The site on HigA, a bacterial killer suppression protein, is largely made of polar loops, rich in acidic side chains in one region and basic ones in another, beside strands that offer a little hydrophobic surface. An antibody Fv binding here must displace water from these groups and pay for it with contacts of its own. None of the binders described here has been made or assayed, so every structure and binding effect is a computed prediction.

Target sequence: MYIGYKNSKLKKICKDLKSATKVLPQNIKSDRLFVRMRDLAGFDTMADIPADPPFRLHRWLGKRQSQWTIDIQGLYRIHFVPTGEFDSDENGNPILATVSEIIIVDIGDFHDW

Starting Fv: VH: QVQLVQSGAEVKKPGSSVKVSCKASGGNVSDFIISWVRQAPGQGLEWMGWIMPEYDITNYAQKFQGRVIITADESSNTAYMELNSLKSEDTAVYYCAKKVQPVRLPSGSIVGYNRYIWGQGTMVTVSS VL: DIVLTQTPLSLPVSLGDQASISCRSSQSLLRSNGNTYLHWYLQKPGQSPKLLIYKVSNRESGVPDRFSGSGSGTDFTLKISRVEAEDLGVYFCSQGGHLPSSTFGAGTKLELK

Computed backbone of the complex, before any changes:
């Protein structure tokens, strides 16, 4: 899958160990973030992302568009949205097997949501 | 259905700025992906950038990086494109366009195809 | 950014001729979902562009079967088997909406000799 980023800060966190270490709590291992990002890029579509641990892909309903989340460690998660060209069903839900591009929109403690 | 209505034609001097509006109806602009595309006289289409207002995400073509600002205002249901430091080669028709999401029916048919819903265009003329 | 190069830029024809327009991409447009998001538009004077062909070879509803699209990877072709007066205008290829950018070809003006 192609992975975009909402901003350059998120891009650095996801790609650079020093940047990740500065932002994530010390009890969160930055190598787990990089493993998740590597695996995420290696999937062909969102349909390939496991709903089971360690990923636990699931939808978080925003006010207008839903975000999607996977686990890093503990309560820390990666939030992203589908982008590019993909198909939806009649209910407006993305057909995950057609989603080949995503944008990372946040990394943080889901507990505060 | 969704419609996009753009602001009227403008005549600008070199070095000034222009801000073109794109008012949406039949939906909320915050739910849209709005692209801005221009066409100089006798030239092809040139993509400038897009916005996903829900997430405050913008993406600009390299050619326009640093000169273009794309925004959206939910309260007025309007997207904007501002182009700074205008030159004569910026004379063009400027379009906003909403990306259309294709829908796959249970039959396997895909409906709702018009990849973009286009605004009517805004002529911007840059001359001394 | 992905660059799309169209040839020719001007294509003079007589009515009833076959026309062929080429679009070449600076990188492969094949996505990890197995789709290629290369589209063709026709723009007539004073009008916005209208979709003709989506995903390389699929005709949009209401588009006559004299229009056909083909190609893969980086090389794509639009053919008109028998040009009619209503087919005159400017043809664009585009790659649709993928990060980091969407792009268009420069256009091919189909015009009478």
């Amino acid at each position: 899958m192609y992975i975009g980023y909402k901003n350059s800060k998120l891009k650095k966190i996801c790609k650079d160990l020093k940047s990740a270490t500065k932002v994530l709590p010390q009890n969160i291992k930055s190598d787990r973030l990089f493993v998740r990002m590597r695996d995420l890029a290696g999937f062909d579509t969102m349909a390939d992302i496991p709903a089971d641990p360690p990923f636990r892909l699931h939808r978080w309903l925003g006010k207008r568009q839903s975000q999607w989340t996977i686990d890093i460690q503990g309560l820390y998660r990666i939030h992203f949205v589908p982008t590019g060209e993909f198909d939806s069903d009649e209910n407006g839900n993305p057909i995950l097997a057609t989603v080949s591009e995503i944008i990372i929109v946040d990394i943080g403690d889901f507990h505060d949501w | 259905q969704v419609q996009l209505v753009q602001s009227g034609a403008e005549v600008k001097k070199p070095g000034s700025s222009v801000k073109v509006s794109c008012k949406a109806s039949g939906g909320n602009v915050s739910d849209f992906i709005i692209s801005w595309v221009r066409q100089a006289p006798g030239q092809g289409l040139e993509w400038m950038g897009w916005i996903m207002p829900e997430y405050d995400i913008t993406n600009y073509a390299q050619k326009f990086q640093g000169r273009v600002i794309i925004t959206a205002d939910e309260s007025s249901n309007t997207a904007y494109m501002e182009l700074n430091s205008l030159k004569s080669e910026d004379t063009a028709v400027y379009y906003c366009a909403k990306k259309v999401q294709p829908v796959r029916l249970p039959s396997g048919s895909i409906v709702g195809y018009n990849r973009y819903i286009w605004g009517q265009g805004t002529m911007v003329t840059v001359s001394s | 950014d992905i660059v799309l190069t169209q040839t020719p830029l001007s294509l003079p024809v007589s009515l009833g001729d076959q026309a062929s327009i080429s679009c070449r991409s600076s990188q492969s447009l094949l996505r990890s979902n197995g789709n290629t998001y290369l589209h063709w538009y026709l723009q007539k004077p004073g009008q916005s562009p209208k979709l003709l062909i989506y995903k390389v070879s699929n005709r949009e509803s209401g588009v006559p079967d004299r229009f056909s699209g083909s190609g893969s990877g980086t090389d794509f072709t639009l053919k008109i088997s028998r040009v009619e007066a209503e087919d005159l205008g400017v043809y664009f290829c585009s790659q649709g909406g993928h990060l980091p950018s969407s792009t268009f070809g420069a256009g091919t003006k189909l015009e009478l000799k």

Numbering runs sequentially along each chain, and binder residues are marked heavy or light. In the starting model, heavy CDR-H3 follows the target's acidic loop from Gly84 to Glu90, while CDR-H1 and CDR-H2 lie near target Arg64 and Gln65. The light chain reaches target Tyr2, Glu85 and Glu101. Each candidate is compared with the parent sequence, the best design up to that point, and its replacements are carried forward only if it improves on it.

The first candidate, light Asn33Leu in CDR-L1, is predicted to bind worse. The asparagine hydrogen-bonds to the backbone of target Thr98 and rests against Thr98 and Ser100, whereas the nonpolar leucine lies against target Ala97. The salt bridge from light Arg31 to target Glu101 also disappears, as does the bond from light Tyr37 to the backbone of target Glu85, so the cost may extend beyond the replaced residue.

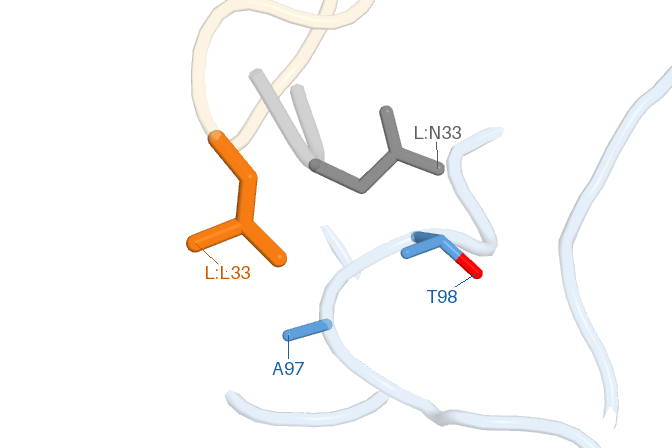
Light Asn33Leu near target Ala97 and Thr98, with the old binder laid onto the new pose, the old side chain gray, the new one orange and target residues blue. Each close-up shows one of several predicted models, with close polar atoms joined by dashes; the text follows the consensus of the predictions, so the two can differ.

Combining heavy Tyr55Thr, light Asn33Gln and light Tyr37Arg gives a large predicted loss. In the parent sequence, heavy Tyr55 lies across target Gln65, Gln67 and Val81, and light Tyr37 sits against target Glu85. Removing both rings plausibly takes support from both chains, but the candidate cannot be placed reliably on the target, so its new contacts are unknown.

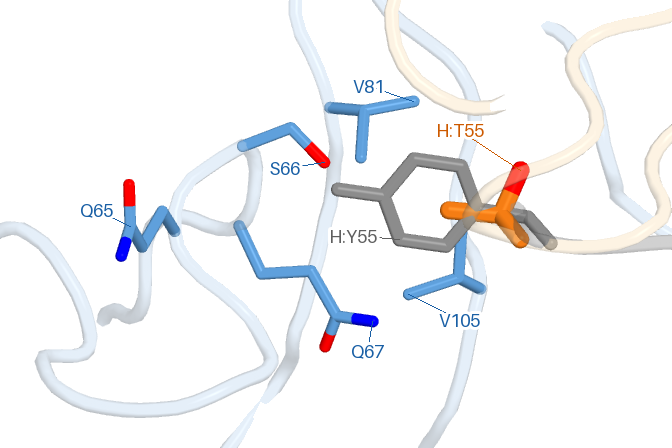
Heavy Tyr55Thr with target Gln65, Ser66, Gln67, Val81 and Val105.

With heavy Tyr55Leu, heavy Arg115Ser and light Asn33Gly, predicted affinity is lower. Leucine preserves the backbone hydrogen bond to target Lys6 and still meets Gln65 and Val81, but gives up the bond to Gln65 and the contact with Gln67. Serine cannot maintain the arginine's salt bridge to target Glu85, and glycine forfeits the bond to target Thr98. Any of these losses could contribute.

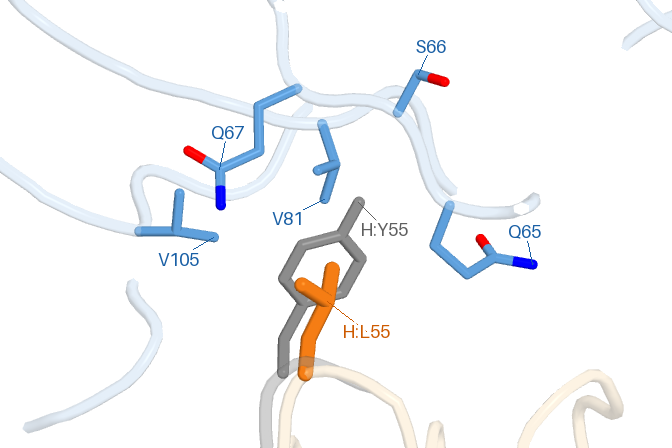
Heavy Tyr55Leu beside target Gln65, Gln67 and Val81.

Heavy Asn28Gln, heavy Met52Phe and light Ser32Arg together are predicted to be very harmful. The original heavy residues only graze the target, while light Ser32 hydrogen-bonds to the backbone of target Asp44. Arginine may be too bulky for that close approach, although the model yields no dependable arrangement in which to check this.

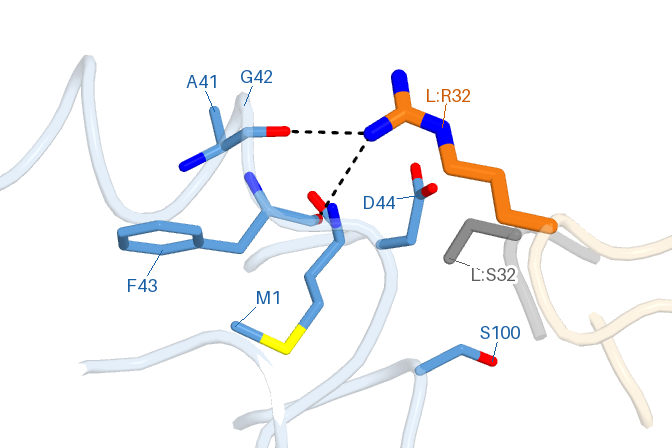
Light Ser32Arg among target Met1, Ala41, Gly42, Phe43, Asp44 and Ser100.

After heavy Ile57Val, heavy Arg104Thr and light Gly96Asn, the modelled interface deteriorates sharply. Heavy Ile57 ordinarily rests on target Lys6 and Ile103, and light Gly96 skims target Glu85. Heavy Arg104 pairs with target Asp87 and lies against Ile95, and threonine has neither its charge nor its reach. That is a plausible cause, but the resulting complex is too uncertain to show contacts or single out one replacement.

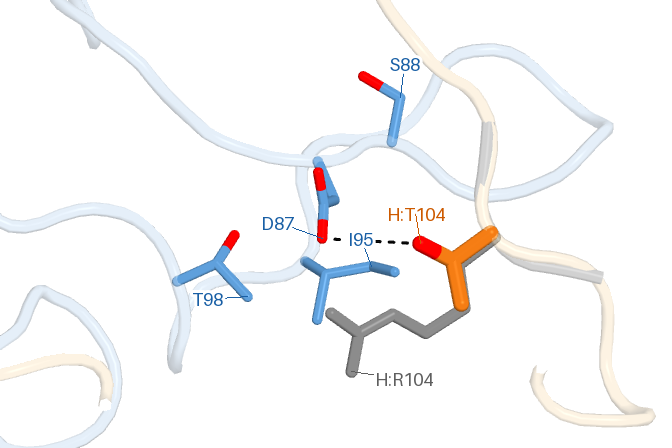
Heavy Arg104Thr with target Asp87, Ser88, Ile95 and Thr98.

Light His98Asp, alone in CDR-L3, is predicted to be helpful and enters the parent sequence. Histidine only brushes target Glu101. Aspartate settles against target Thr83 and Gly84, hydrogen-bonding to the former and to the backbone of the latter, while its own backbone bonds to Glu101. A short hydrogen-bond acceptor appears to suit these donors despite the nearby acids.

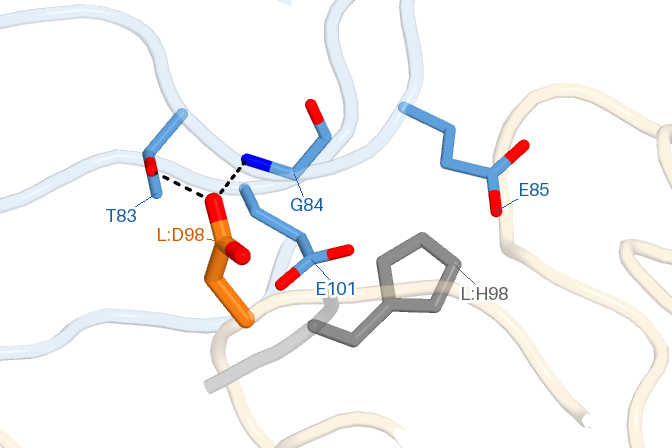
Light His98Asp beside target Thr83, Gly84, Glu85 and Glu101.

The candidate carrying heavy Met52Phe, light Gly96Ile and light Ser101Arg is predicted to bind worse. Isoleucine gains contact with target Glu85, but phenylalanine scarcely reaches target Val81, and arginine, like the serine before it, finds no lasting partner. Heavy Trp50 leaves target Ile103, and light His39 loses its bond to target Glu85, suggesting that the added bulk disturbs neighbors.

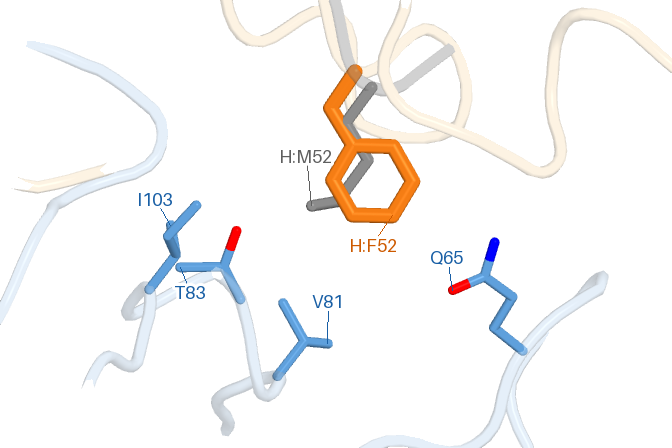
Heavy Met52Phe near target Gln65, Val81, Thr83 and Ile103.

Heavy Lys99Arg, light Asp98His and light Pro100Leu bring a predicted gain, and all three are carried forward. In CDR-H3, arginine exchanges lysine's bond to the backbone of target Gly84 for a salt bridge with Glu85. Leucine lies on target Gly84, whereas proline touches Tyr2. The restored histidine gives up aspartate's contacts with target Thr83 and Gly84, but now meets Tyr2 and hydrogen-bonds to Glu101. Its fuller engagement suggests that the best residue at light position 98 depends on its surroundings.

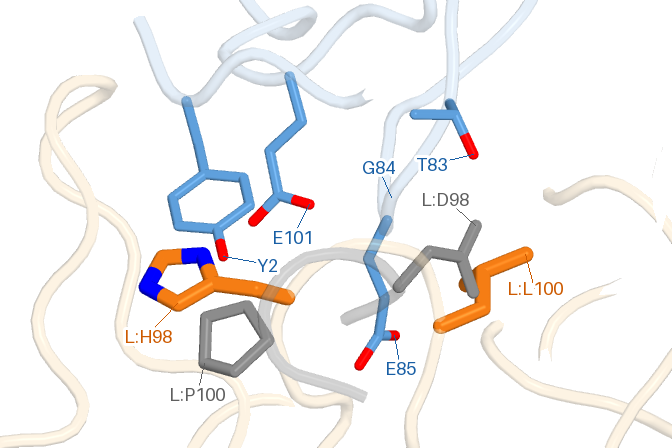
Light Asp98His and light Pro100Leu with target Tyr2, Thr83, Gly84, Glu85 and Glu101.

For heavy Tyr55Asn, light His98Lys and light Leu100Thr, the result is a predicted loss. Asparagine bonds to target Ser66 but does not cover Arg64, Gln67 and Val81 as the ring does. Lysine keeps only the contact with target Tyr2, and threonine lets go of Gly84. The salt bridge from heavy Arg99 to target Glu85 also breaks. One new hydrogen bond seems insufficient to repay all this.

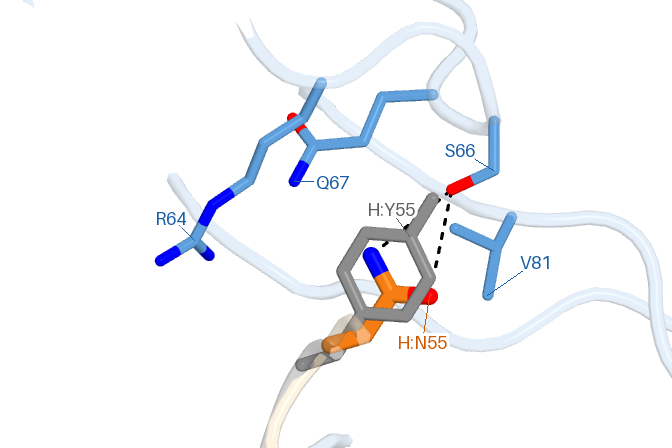
Heavy Tyr55Asn beside target Arg64, Ser66, Gln67 and Val81.

With heavy Ser109Glu, light Gly96Ile and light Ser101Arg, the modelled interface improves, giving a new parent sequence. Isoleucine trades glycine's backbone bond to target Glu85 for packing against that residue. The other two positions have no stable target contact before or after. Heavy Ile57 regains target Ile103, while light Ser32 and Asn33 lose their bonds to target Asp44 and Thr98. These contacts do not clearly explain the gain. The same light pair accompanies a predicted loss alongside heavy Met52Phe, so the heavy replacement or the changed parent may make the difference.

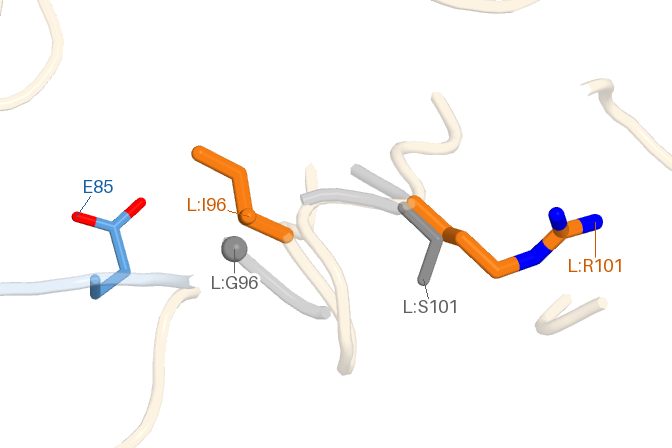
Light Gly96Ile and light Ser101Arg with target Glu85.

Heavy Ile57Val on its own is predicted to be harmless, with no advantage that would keep it. Valine is one carbon shorter but still reaches target Lys6 and Ile103. This tolerance hints that the earlier large loss involving it owes more to its companions, although the parent differs.

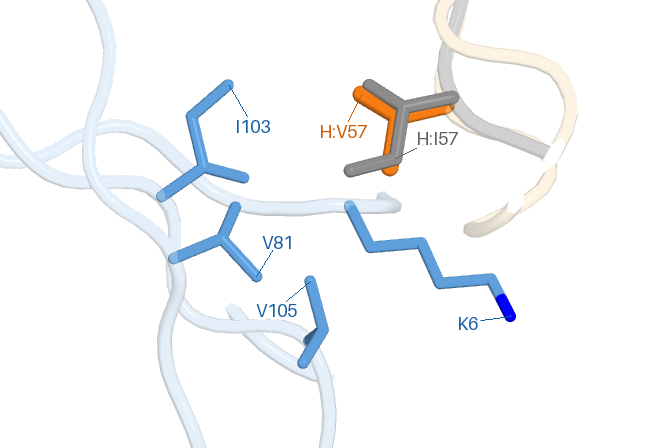
Heavy Ile57Val among target Lys6, Val81, Ile103 and Val105.

Light Asn33Leu, tried on the present parent sequence, leaves predicted affinity about the same. Asparagine now only grazes target Ser100, and leucine rests on Thr45 and Ser100. The bond to target Thr98 is already absent, which may explain why a replacement predicted to harm the starting design costs nothing evident here.

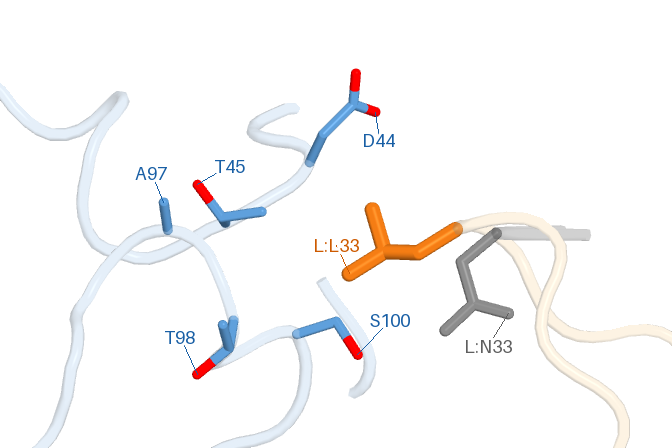
Light Asn33Leu near target Asp44, Thr45, Ala97, Thr98 and Ser100.

Heavy Ile110Thr in CDR-H3 makes no appreciable difference to predicted binding. Isoleucine hardly meets target Asp87, whereas threonine touches it and forms a hydrogen bond. The new bond may merely repay the cost of taking both polar groups out of water.

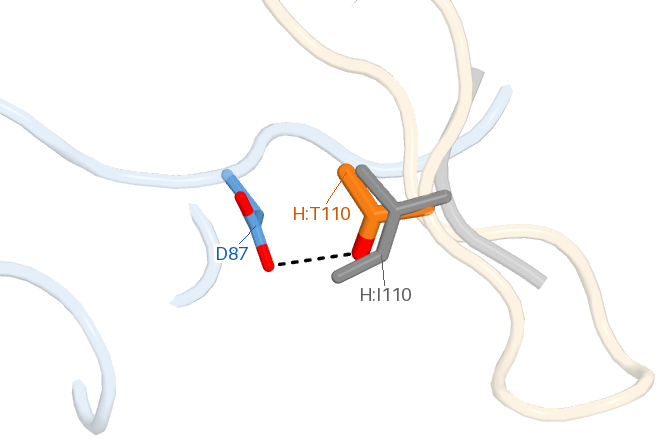
Heavy Ile110Thr beside target Asp87.

Together, heavy Gln101Asn, heavy Arg104Asn and light Leu99Asn are predicted to be harmful. The shorter amide at heavy position 101 still touches target Phe86 but loses the bond to its backbone. At heavy position 104, a neutral hydrogen bond replaces the salt bridge to target Asp87. Light Asn99 gains a bond to target Tyr2 but lacks leucine's contact with Gly4. Reduced reach and charge along the acidic loop offer a likely explanation, though heavy Tyr55 also loses its bond to target Lys6.

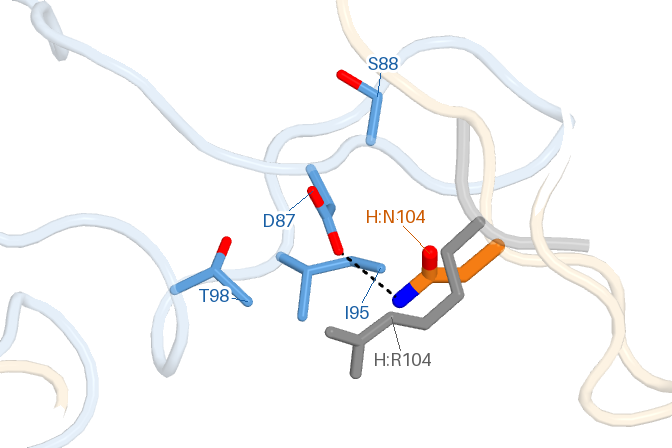
Heavy Arg104Asn with target Asp87, Ser88, Ile95 and Thr98.

When heavy Asn28Val, heavy Met52Trp and light Arg31Tyr are combined, predicted affinity is lower. Tryptophan engages more than methionine does, bonding to target Gln65 and resting on Val81. However, valine retains little of asparagine's contact with target Arg64, and tyrosine cannot reproduce arginine's salt bridge to target Glu101. Those losses may outweigh whatever the larger ring supplies.

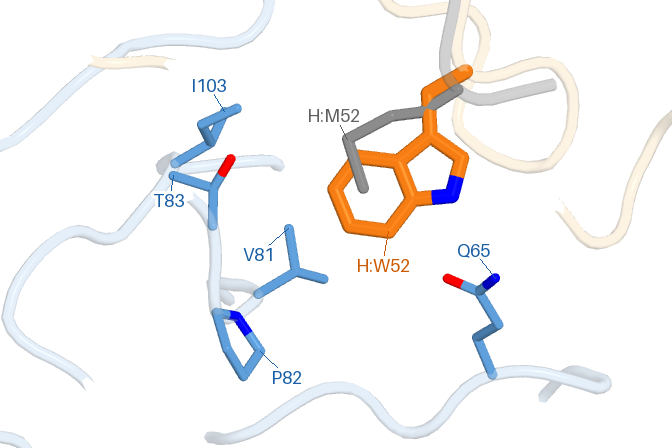
Heavy Met52Trp near target Gln65, Val81, Pro82, Thr83 and Ile103.

Heavy Glu54Asp in CDR-H2 is predicted to be roughly neutral, and the parent sequence stands. Glutamate lies against target Arg64 and Gln65 and bonds to their backbones, while aspartate makes only a bond from its own backbone to Arg64. The retained negative charge beside this basic loop may matter more than the exact contacts.

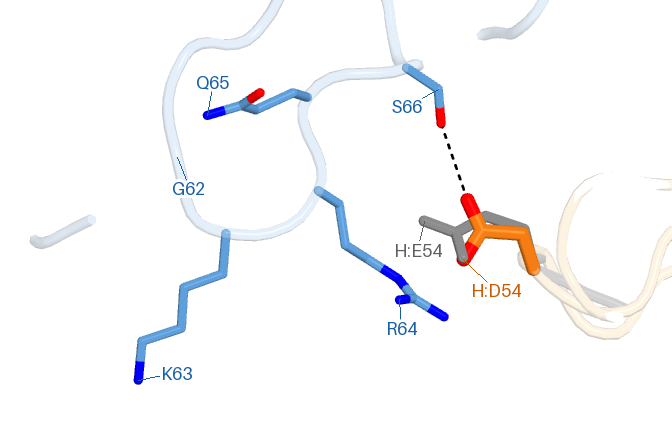
Heavy Glu54Asp with target Gly62, Lys63, Arg64, Gln65 and Ser66.

The best design overall is predicted to bind far better than the starting Fv, and its interface is modelled with confidence. It carries heavy Lys99Arg and Ser109Glu with light Gly96Ile, Pro100Leu and Ser101Arg, while light position 98 is back to histidine. All five replacements arrive in groups, so none can take individual credit.

Final Fv: VH: QVQLVQSGAEVKKPGSSVKVSCKASGGNVSDFIISWVRQAPGQGLEWMGWIMPEYDITNYAQKFQGRVIITADESSNTAYMELNSLKSEDTAVYYCAKRVQPVRLPSGEIVGYNRYIWGQGTMVTVSS VL: DIVLTQTPLSLPVSLGDQASISCRSSQSLLRSNGNTYLHWYLQKPGQSPKLLIYKVSNRESGVPDRFSGSGSGTDFTLKISRVEAEDLGVYFCSQIGHLLRSTFGAGTKLELK

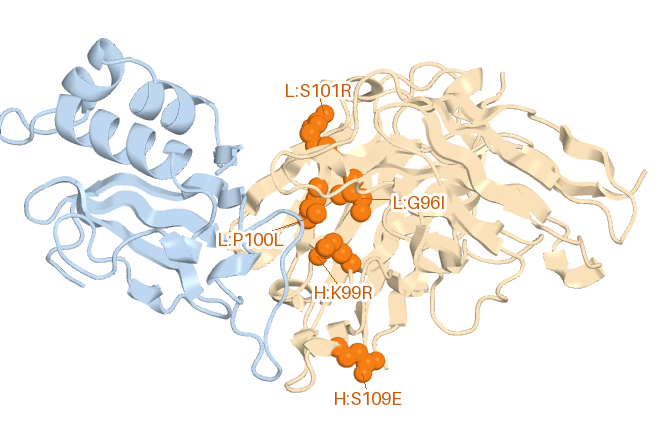
The whole final complex, with the target pale blue, the binder pale orange and side chains that differ from the start as orange spheres.

The predictions favor a binder that answers each charged region of HigA with the opposite charge. Long basic side chains at heavy 99, heavy 104 and light 31 pair with target Glu85, Asp87 and Glu101, respectively, while heavy Asp31 and Glu74 meet the basic loop around target Arg64. CDR-H3 also holds the target backbone, through heavy Gln101 at Phe86 and the main chain of heavy Pro102 and Arg104 at Ser88.

Around these polar contacts, the models favor tyrosine at heavy 55, a branched hydrophobic residue at heavy 57, and a CDR-L3 with aliphatic side chains at 96, 99 and 100 and a hydrogen-bonding residue at 98. Heavy 54 accepts either acid, while heavy 110 and, in the final setting, light 33 show some latitude. Combinations that remove the heavy Tyr55 ring, replace salt-bridging arginines with neutral residues or put an aromatic ring at heavy 52 all bring predicted losses and are best avoided, although none of those changes is examined alone.